The surface in question was a largely hydrophobic patch on the ribonuclease VapC from Gammaproteobacteria, built from helices and neighboring loops, with charged residues around its rim. A 63-residue minibinder laid its first helix across that patch, and its second helix reached one edge.

Here was the target: MLDTNIVSYFFRKNETVLAKLNAISLENLCISSITAAELIYGAEKRKNAKLSEMVALFLASMEIYDWNYVVAQRYGKLRAELEKSGNVMGNLDLMIAAHALSQNCILVTNDNAFQMIQNLNIENWTLMK

And here was the starting binder: YSFFRIIARFFIRYFRRLRARGEDIDEEDRELIEVGRRFLRENVDEDGEEIEELIRLIRELAA

Predicted starting complex, target first:
């Protein structure tokens, strides 16, 4: 499951993200509808015709999982647990983390904040490994 | 790992889904097909299996 930052690195032709995308089968890629919303917002805000076309193509080609009631149940438990531990994460980031856990997906992100989430599998495609 | 080959793979995935869905092509789908044609025109020097498959898919959807 790709986050918005990783998709942005792809659009900017980041070499390590390109190499990772080229090495995988596209049928193994997915995004949350939350990430889709962020990409649509970014395209609408910039009003760049070429960016809008790339975002539309990307979203049309992707497996987009709906953020639904089952994910909401996971999110509520996760948020309460993190607040009990005194940990703080942005609401959209936490929604995406709950979605990746619900789908048993690897979350692809460059944000180290996700490491605080127990049992979440994370890959950072901006790093040479 | 060419950026253009990755873009071609995204087009191929989308157009295969569109073909599998049948003949119900809406305005948004037609716009993306035209984007694919423009991509091919702008990258005429690119070759490979992905580019050839993309050309085939666009022809099928235009028929």
């Amino acid at each position: 499951m790709l986050d918005t930052n990783i998709v942005s690195y792809f659009f900017r032709k980041n070499e390590t993200v390109l190499a990772k995308l080229n090495a995988i089968s596209l049928e193994n890629l997915c995004i949350s509808s939350i990430t889709a919303a962020e990409l649509i917002y970014g395209a609408e805000k910039r009003k760049n015709a070429k960016l809008s076309e790339m975002v539309a193509l990307f979203l049309a080609s992707m497996e987009i999982y709906d953020w639904n009631y089952v994910v909401a149940q996971r999110y509520g438990k996760l948020r309460a647990e993190l607040e009990k531990s005194g940990n703080v994460m942005g609401n959209l980031d936490l929604m995406i983390a709950a979605h990746a856990l619900s789908q048993n997906c690897i979350l692809v992100t460059n944000d180290n904040a996700f490491q605080m989430i127990q049992n979440l599998n994370i890959e950072n495609w901006t790093l040479m490994k | 790992y060419s950026f253009f080959r990755i873009i071609a793979r995204f087009f191929i995935r989308y157009f295969r889904r569109l073909r599998a869905r049948g003949e119900d092509i809406d305005e948004e789908d037609r716009e993306l097909i035209e984007v694919g044609r423009r991509f091919l025109r702008e990258n005429v020097d690119e070759d490979g299996e992905e580019i050839e498959e993309l050309i085939r898919l666009i022809r099928e959807l235009a028929a």

Every structure you'll meet was predicted, and every outcome was computed from those models rather than measured. Residues are the binder's unless I assign them to the target.

## Variant 1

We began with p.Phe10Thr/p.Arg17Tyr/p.Arg38Tyr against VapC: strongly unfavorable, by prediction. Phe10 had nestled among the target's Phe10, Leu26, Leu57 and Phe58, while Arg17 and Arg38 had formed salt bridges with target Glu63 and Glu53. The variant could not be placed reliably, perhaps because it gave up hydrophobic bulk and charge pairing together.

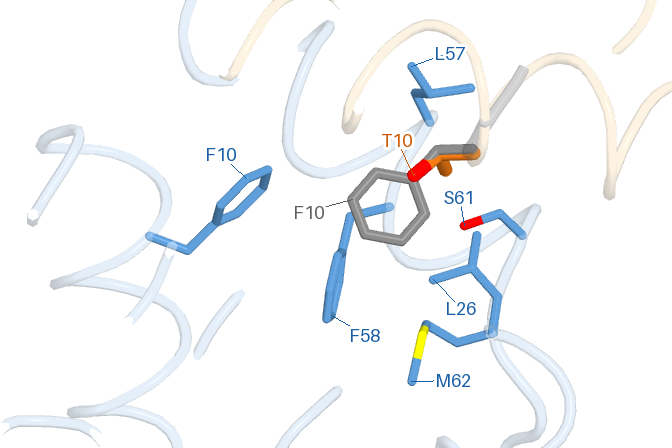
Here p.Phe10Thr is laid onto the earlier pose, old side chain gray and new orange, with target residues including Phe10, Leu57 and Phe58 in blue. These views use one predicted model apiece and draw its polar contacts as dashes; the description keeps to bonds found in a majority of the models.

## Variant 2

With p.Phe3Leu/p.Tyr14Val/p.Arg17Gln, what we got was a steep decline in predicted binding. Phe3 had touched the target's Phe10, Lys13, Leu18 and Met54, and Tyr14 and Arg17 had sat farther along the helix, by target Ala60 and Ser61. No trustworthy arrangement emerged, so there were no new contacts to interpret.

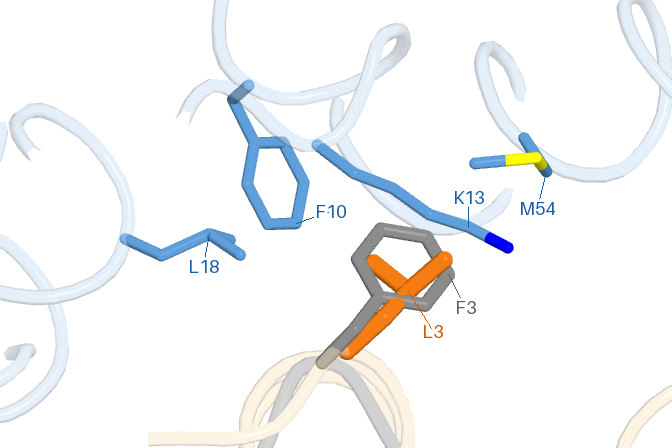
This overlays p.Phe3Leu on the earlier pose, beside target Phe10, Lys13, Leu18 and Met54.

## Variant 3

When p.Ile6Val/p.Phe10Met/p.Asp26Thr was modeled, the complex was stabilized, and this became the running best. Val6 kept target Phe10 and Leu21, Met10 retained most of the old ring's partners, and Thr26 lay in a loop outside the interface. Ser2 gained a backbone hydrogen bond to target Asn22. Slimmer hydrophobic side chains may have let the helix settle better.

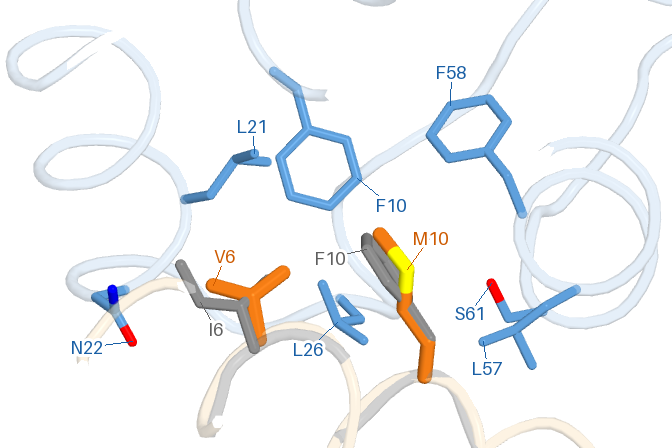
You see p.Phe10Met and p.Ile6Val near target Phe10, Leu21, Leu57 and Phe58.

## Variant 4

Next scored was p.Ile7Val/p.Tyr14Val/p.Val35Ala. Predicted verdict: a gain, and all three replacements were carried forward. Val7 only grazed the target, Val14 still rested on target Ala60 and Ser61, and Ala35 on target Glu53. Arg17 regained its salt bridge with target Glu63, so the combined trimming possibly allowed a closer fit.

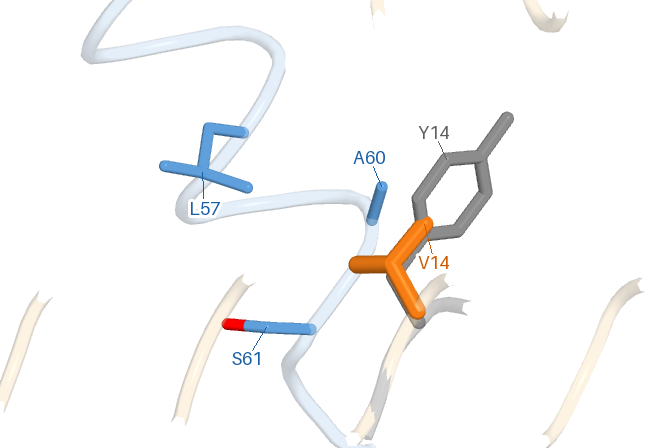
This is p.Tyr14Val beside target Leu57, Ala60 and Ser61.

## Variant 5

For p.Phe11Tyr/p.Arg17Met/p.Glu46Arg against VapC, the prediction was essentially no effect, so the running best stood. Tyr11 kept target Leu57, and loop position 46 had no lasting target contact. Met17 surrendered the salt bridge and the hydrogen bonds to the target backbone at Ala60 and Met62. The contacts did not explain why that cost so little.

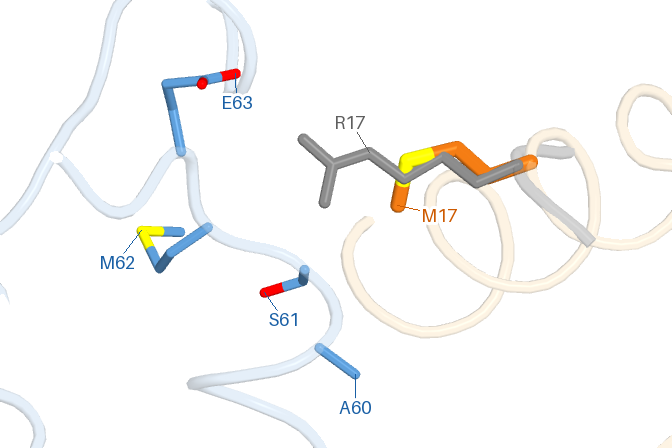
Here p.Arg17Met appears with target Ala60, Ser61, Met62 and Glu63.

## Variant 6

Introducing p.Ser2Gly/p.Val6Ala gave a decline in predicted binding. Gly2 preserved the backbone hydrogen bond to target Asn22, but Ala6 no longer reached target Leu21, and Met10 lost target Leu26. Alanine may have been too small, or glycine may have loosened the start of the helix.

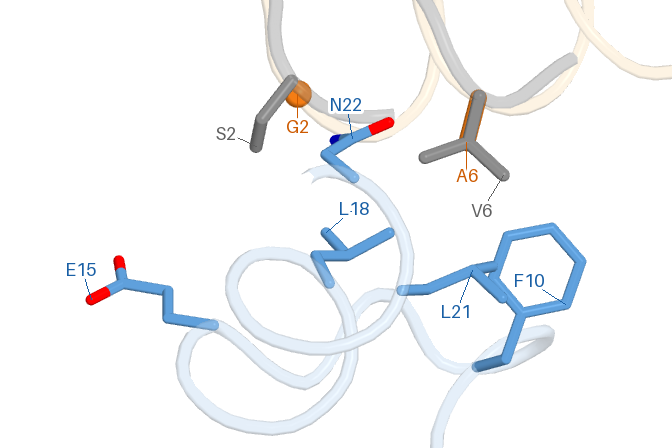
This shows p.Val6Ala and p.Ser2Gly near target Phe10, Leu18, Leu21 and Asn22.

## Variant 7

When p.Glu27Ala/p.Asp47Thr was modeled, the complex was practically unaffected, and neither replacement was kept. Position 27, in the second helix, and position 47, in a loop, had no persistent target contact before or after, which probably made their charges dispensable.

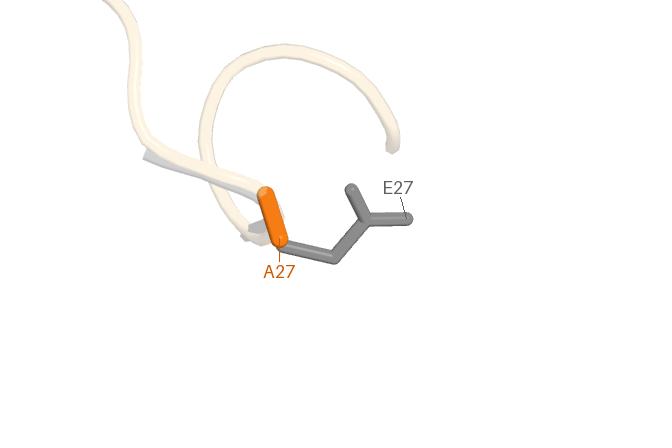
Here is p.Glu27Ala, with no target residue near enough to draw.

## Variant 8

Then p.Phe3Tyr/p.Val14Tyr/p.Thr26Gly was scored. Predicted verdict: a loss. Tyr3 dropped target Met54, Tyr14 dropped target Ser61, and Gly26 stayed outside the interface. The larger side chains may have fitted less well, though a floppier loop could also have contributed.

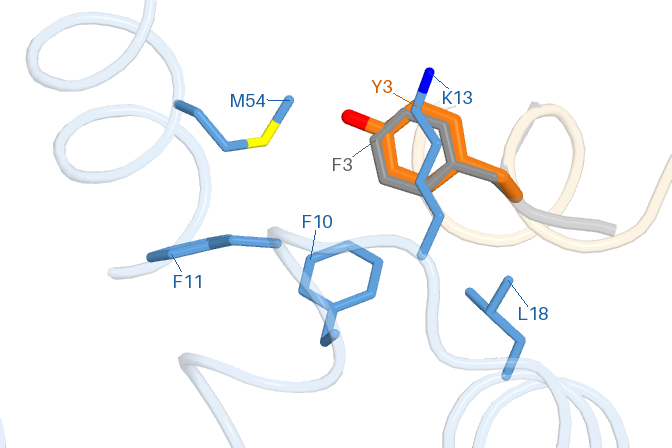
You see p.Phe3Tyr among target Phe10, Lys13, Leu18 and Met54.

## Variant 9

Pairing p.Phe11Tyr/p.Glu27Ala with VapC had no appreciable predicted effect, and the running best stayed. Either ring at position 11 leaned on target Leu57, so the added hydroxyl seemed tolerated. Position 27 again found no regular partner on the target.

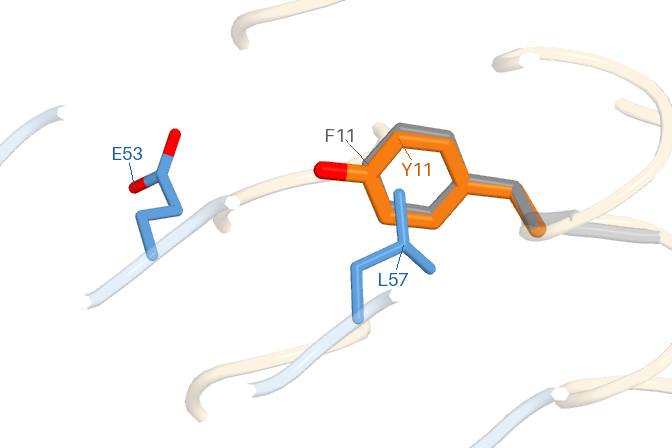
This is p.Phe11Tyr beside target Glu53 and Leu57.

## Variant 10

With p.Ser2Gly/p.Phe11Tyr/p.Arg17Met, we got a decline in predicted binding. Gly2 and Tyr11 held their contacts, but Met17 merely brushed target Ala60, and Arg13 lost target Leu26. The neutral variant 5 had shared the latter two replacements, which cast suspicion on glycine without isolating it.

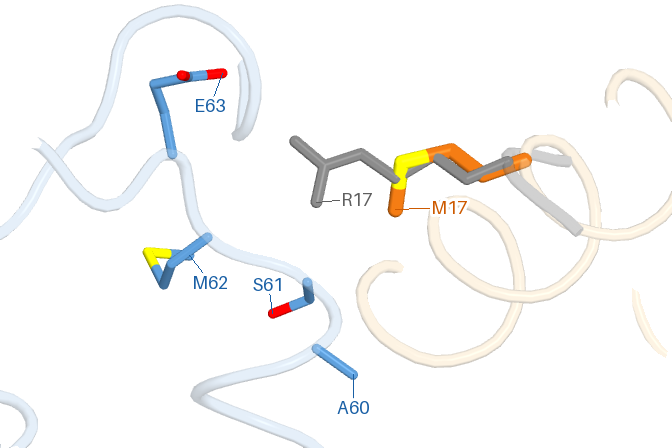
Here p.Arg17Met is drawn with the target stretch from Ala60 to Glu63.

## Variant 11

When p.Val6Asn/p.Arg17Ala/p.Ala35Asn was modeled, the complex was severely destabilized, and no dependable placement was found. Val6 had faced target Phe10 and Leu21, probably poor company for a polar amide. Alanine could not reproduce Arg17's polar bonds either, and Asn35 added bulk where alanine had met target Glu53.

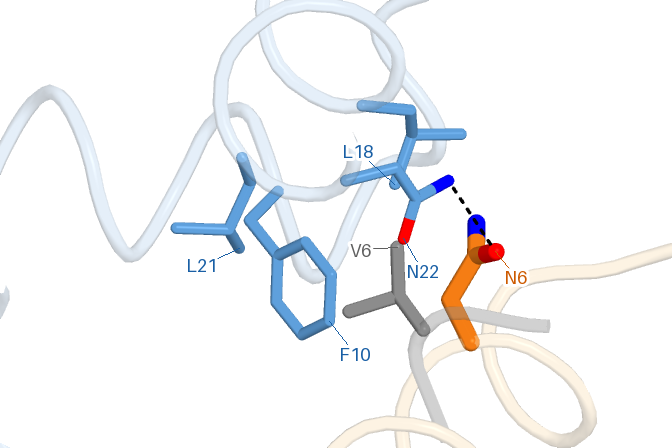
This superimposes p.Val6Asn on the earlier pose, near target Phe10, Leu18, Leu21 and Asn22.

## Variant 12

Scoring p.Arg17Asp/p.Arg38Tyr returned a predicted verdict of heavy loss. Both salt bridges vanished, the binder shifted, and Leu32 and Ala35 let go of target Ala56 and Glu53. The arginines may have steadied the binder on the acidic rim, where aspartate could instead have been repelled by target Glu63.

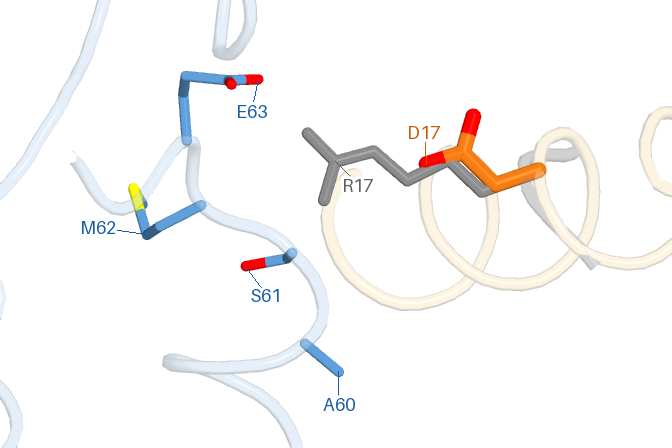
You see p.Arg17Asp with target Ala60, Ser61, Met62 and Glu63.

## Variant 13

For p.Phe3Leu/p.Val14Gln against VapC, the prediction was strongly unfavorable, with the binder's position left uncertain. Leucine may have covered target Phe10 and Met54 less well than the ring had, or glutamine may have suited target Ala60 and Ser61 less than compact valine.

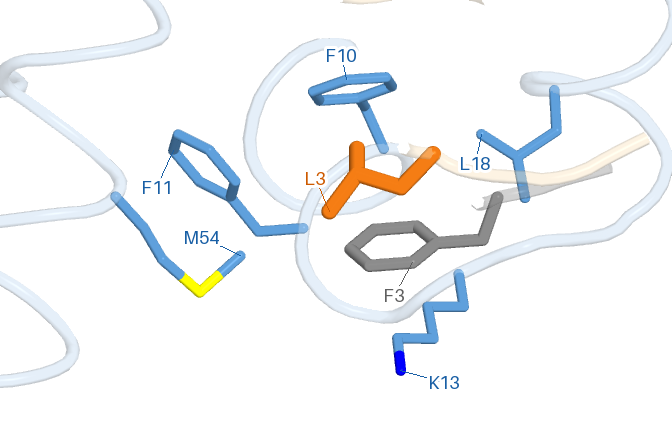
Here p.Phe3Leu is set onto the earlier pose, among target Phe10, Phe11, Lys13, Leu18 and Met54.

## Variant 14

Introducing p.Tyr1Ser/p.Phe11Tyr brought an improvement in predicted binding and a new running best. Position 1 had no stable target contact either way, and Tyr11 lay against target Leu57 as phenylalanine had. The contacts left this gain unexplained, and earlier variants containing Tyr11 had shown none.

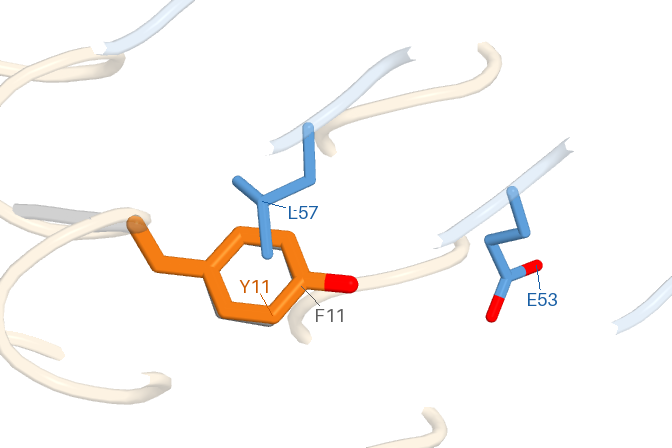
This shows p.Phe11Tyr next to target Glu53 and Leu57.

## Variant 15

When p.Phe3Met/p.Arg13Val/p.Arg17Glu was modeled, the complex was greatly destabilized. Met3 lost target Phe10 and Met54. Val13 still touched target Ser61, but without arginine's hydrogen bond to that backbone or its reach to target Leu26 and Glu27. Glu17 gave up the salt bridge and may have been repelled by target Glu63. The helix apparently lost its grip at both ends.

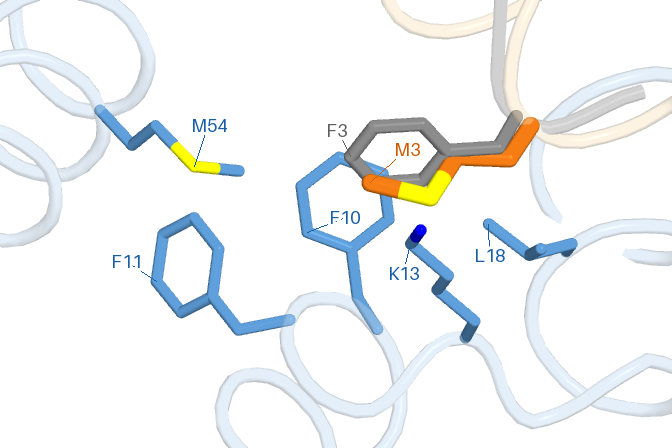
Here is p.Phe3Met near target Phe10, Lys13, Leu18 and Met54.

## Variant 16

Next came the scoring of p.Phe3Glu/p.Tyr11Phe/p.Ile55Thr. Predicted verdict: neutral, so nothing was carried forward. Glu3 lost target Phe10 and Met54 but formed a salt bridge with target Lys13, which may have compensated. Phe11 kept target Leu57, and position 55, in the third helix, remained outside the interface.

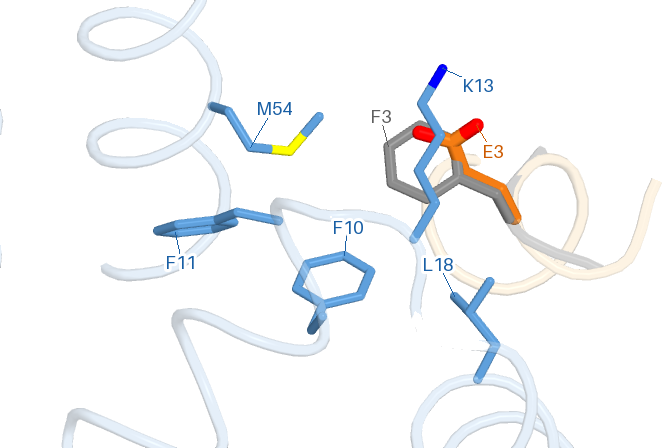
You see p.Phe3Glu with target Phe10, Lys13, Leu18 and Met54.

## Variant 17

Against VapC, p.Phe3Gly/p.Arg9Lys/p.Met10Ile was predicted to be highly unfavorable. Gly3 only skimmed target Leu18, and Ile10 lost target Leu26, although Lys9 kept arginine's hydrogen bonds to the target backbone at Leu21 and Ile24. Removing the ring with nothing in return was a plausible cause, but was not tested alone.

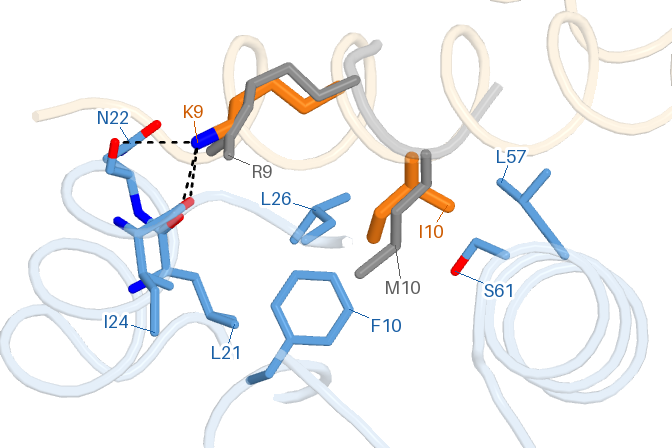
This shows p.Met10Ile and p.Arg9Lys beside target Phe10, Leu21, Ile24, Leu26 and Leu57.

## What the target asked of a binder

The overall best was variant 14, which also carried the replacements from variants 3 and 4 and was predicted to bind far better than the start.

Its sequence was: SSFFRVVARMYIRVFRRLRARGEDITEEDRELIEAGRRFLRENVDEDGEEIEELIRLIRELAA

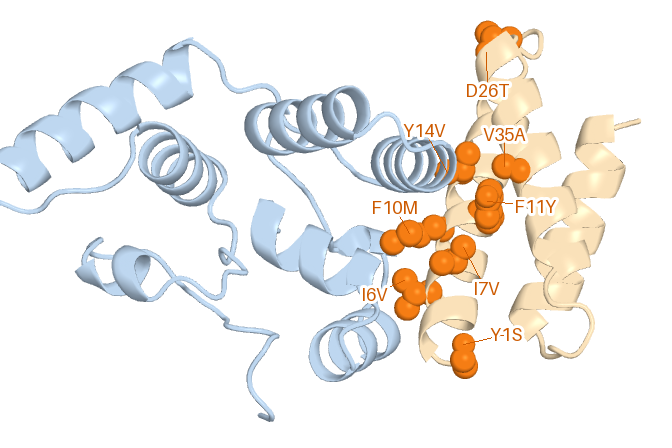
The whole final complex appears with the target pale blue, the binder pale orange and the side chains that differ from the start as orange spheres.

The predictions favored a hydrophobic stripe along the first helix: Phe3 by target Leu18 and Met54, Val6 by target Phe10 and Leu21, flexible Met10 by target Leu26 and Phe58, an aromatic residue at 11 on target Leu57, and compact Val14 on target Ala60 and Ser61. Glutamate at position 3, paired with target Lys13, appeared tolerable too.

Around that stripe, they favored long, positive side chains, with Arg9, Arg13 and Arg17 bonding to the target backbone, and Arg17 and Arg38 pairing with target Glu63 and Glu53. Leu32 and small Ala35 added packing from the second helix.

Because replacements always came in groups, the warnings remained tentative. The predictions leaned against glycine at position 2, leucine, methionine, tyrosine or glycine at 3, alanine or asparagine at 6, threonine or isoleucine at 10, an acid at 17, and giving up both salt bridges at once.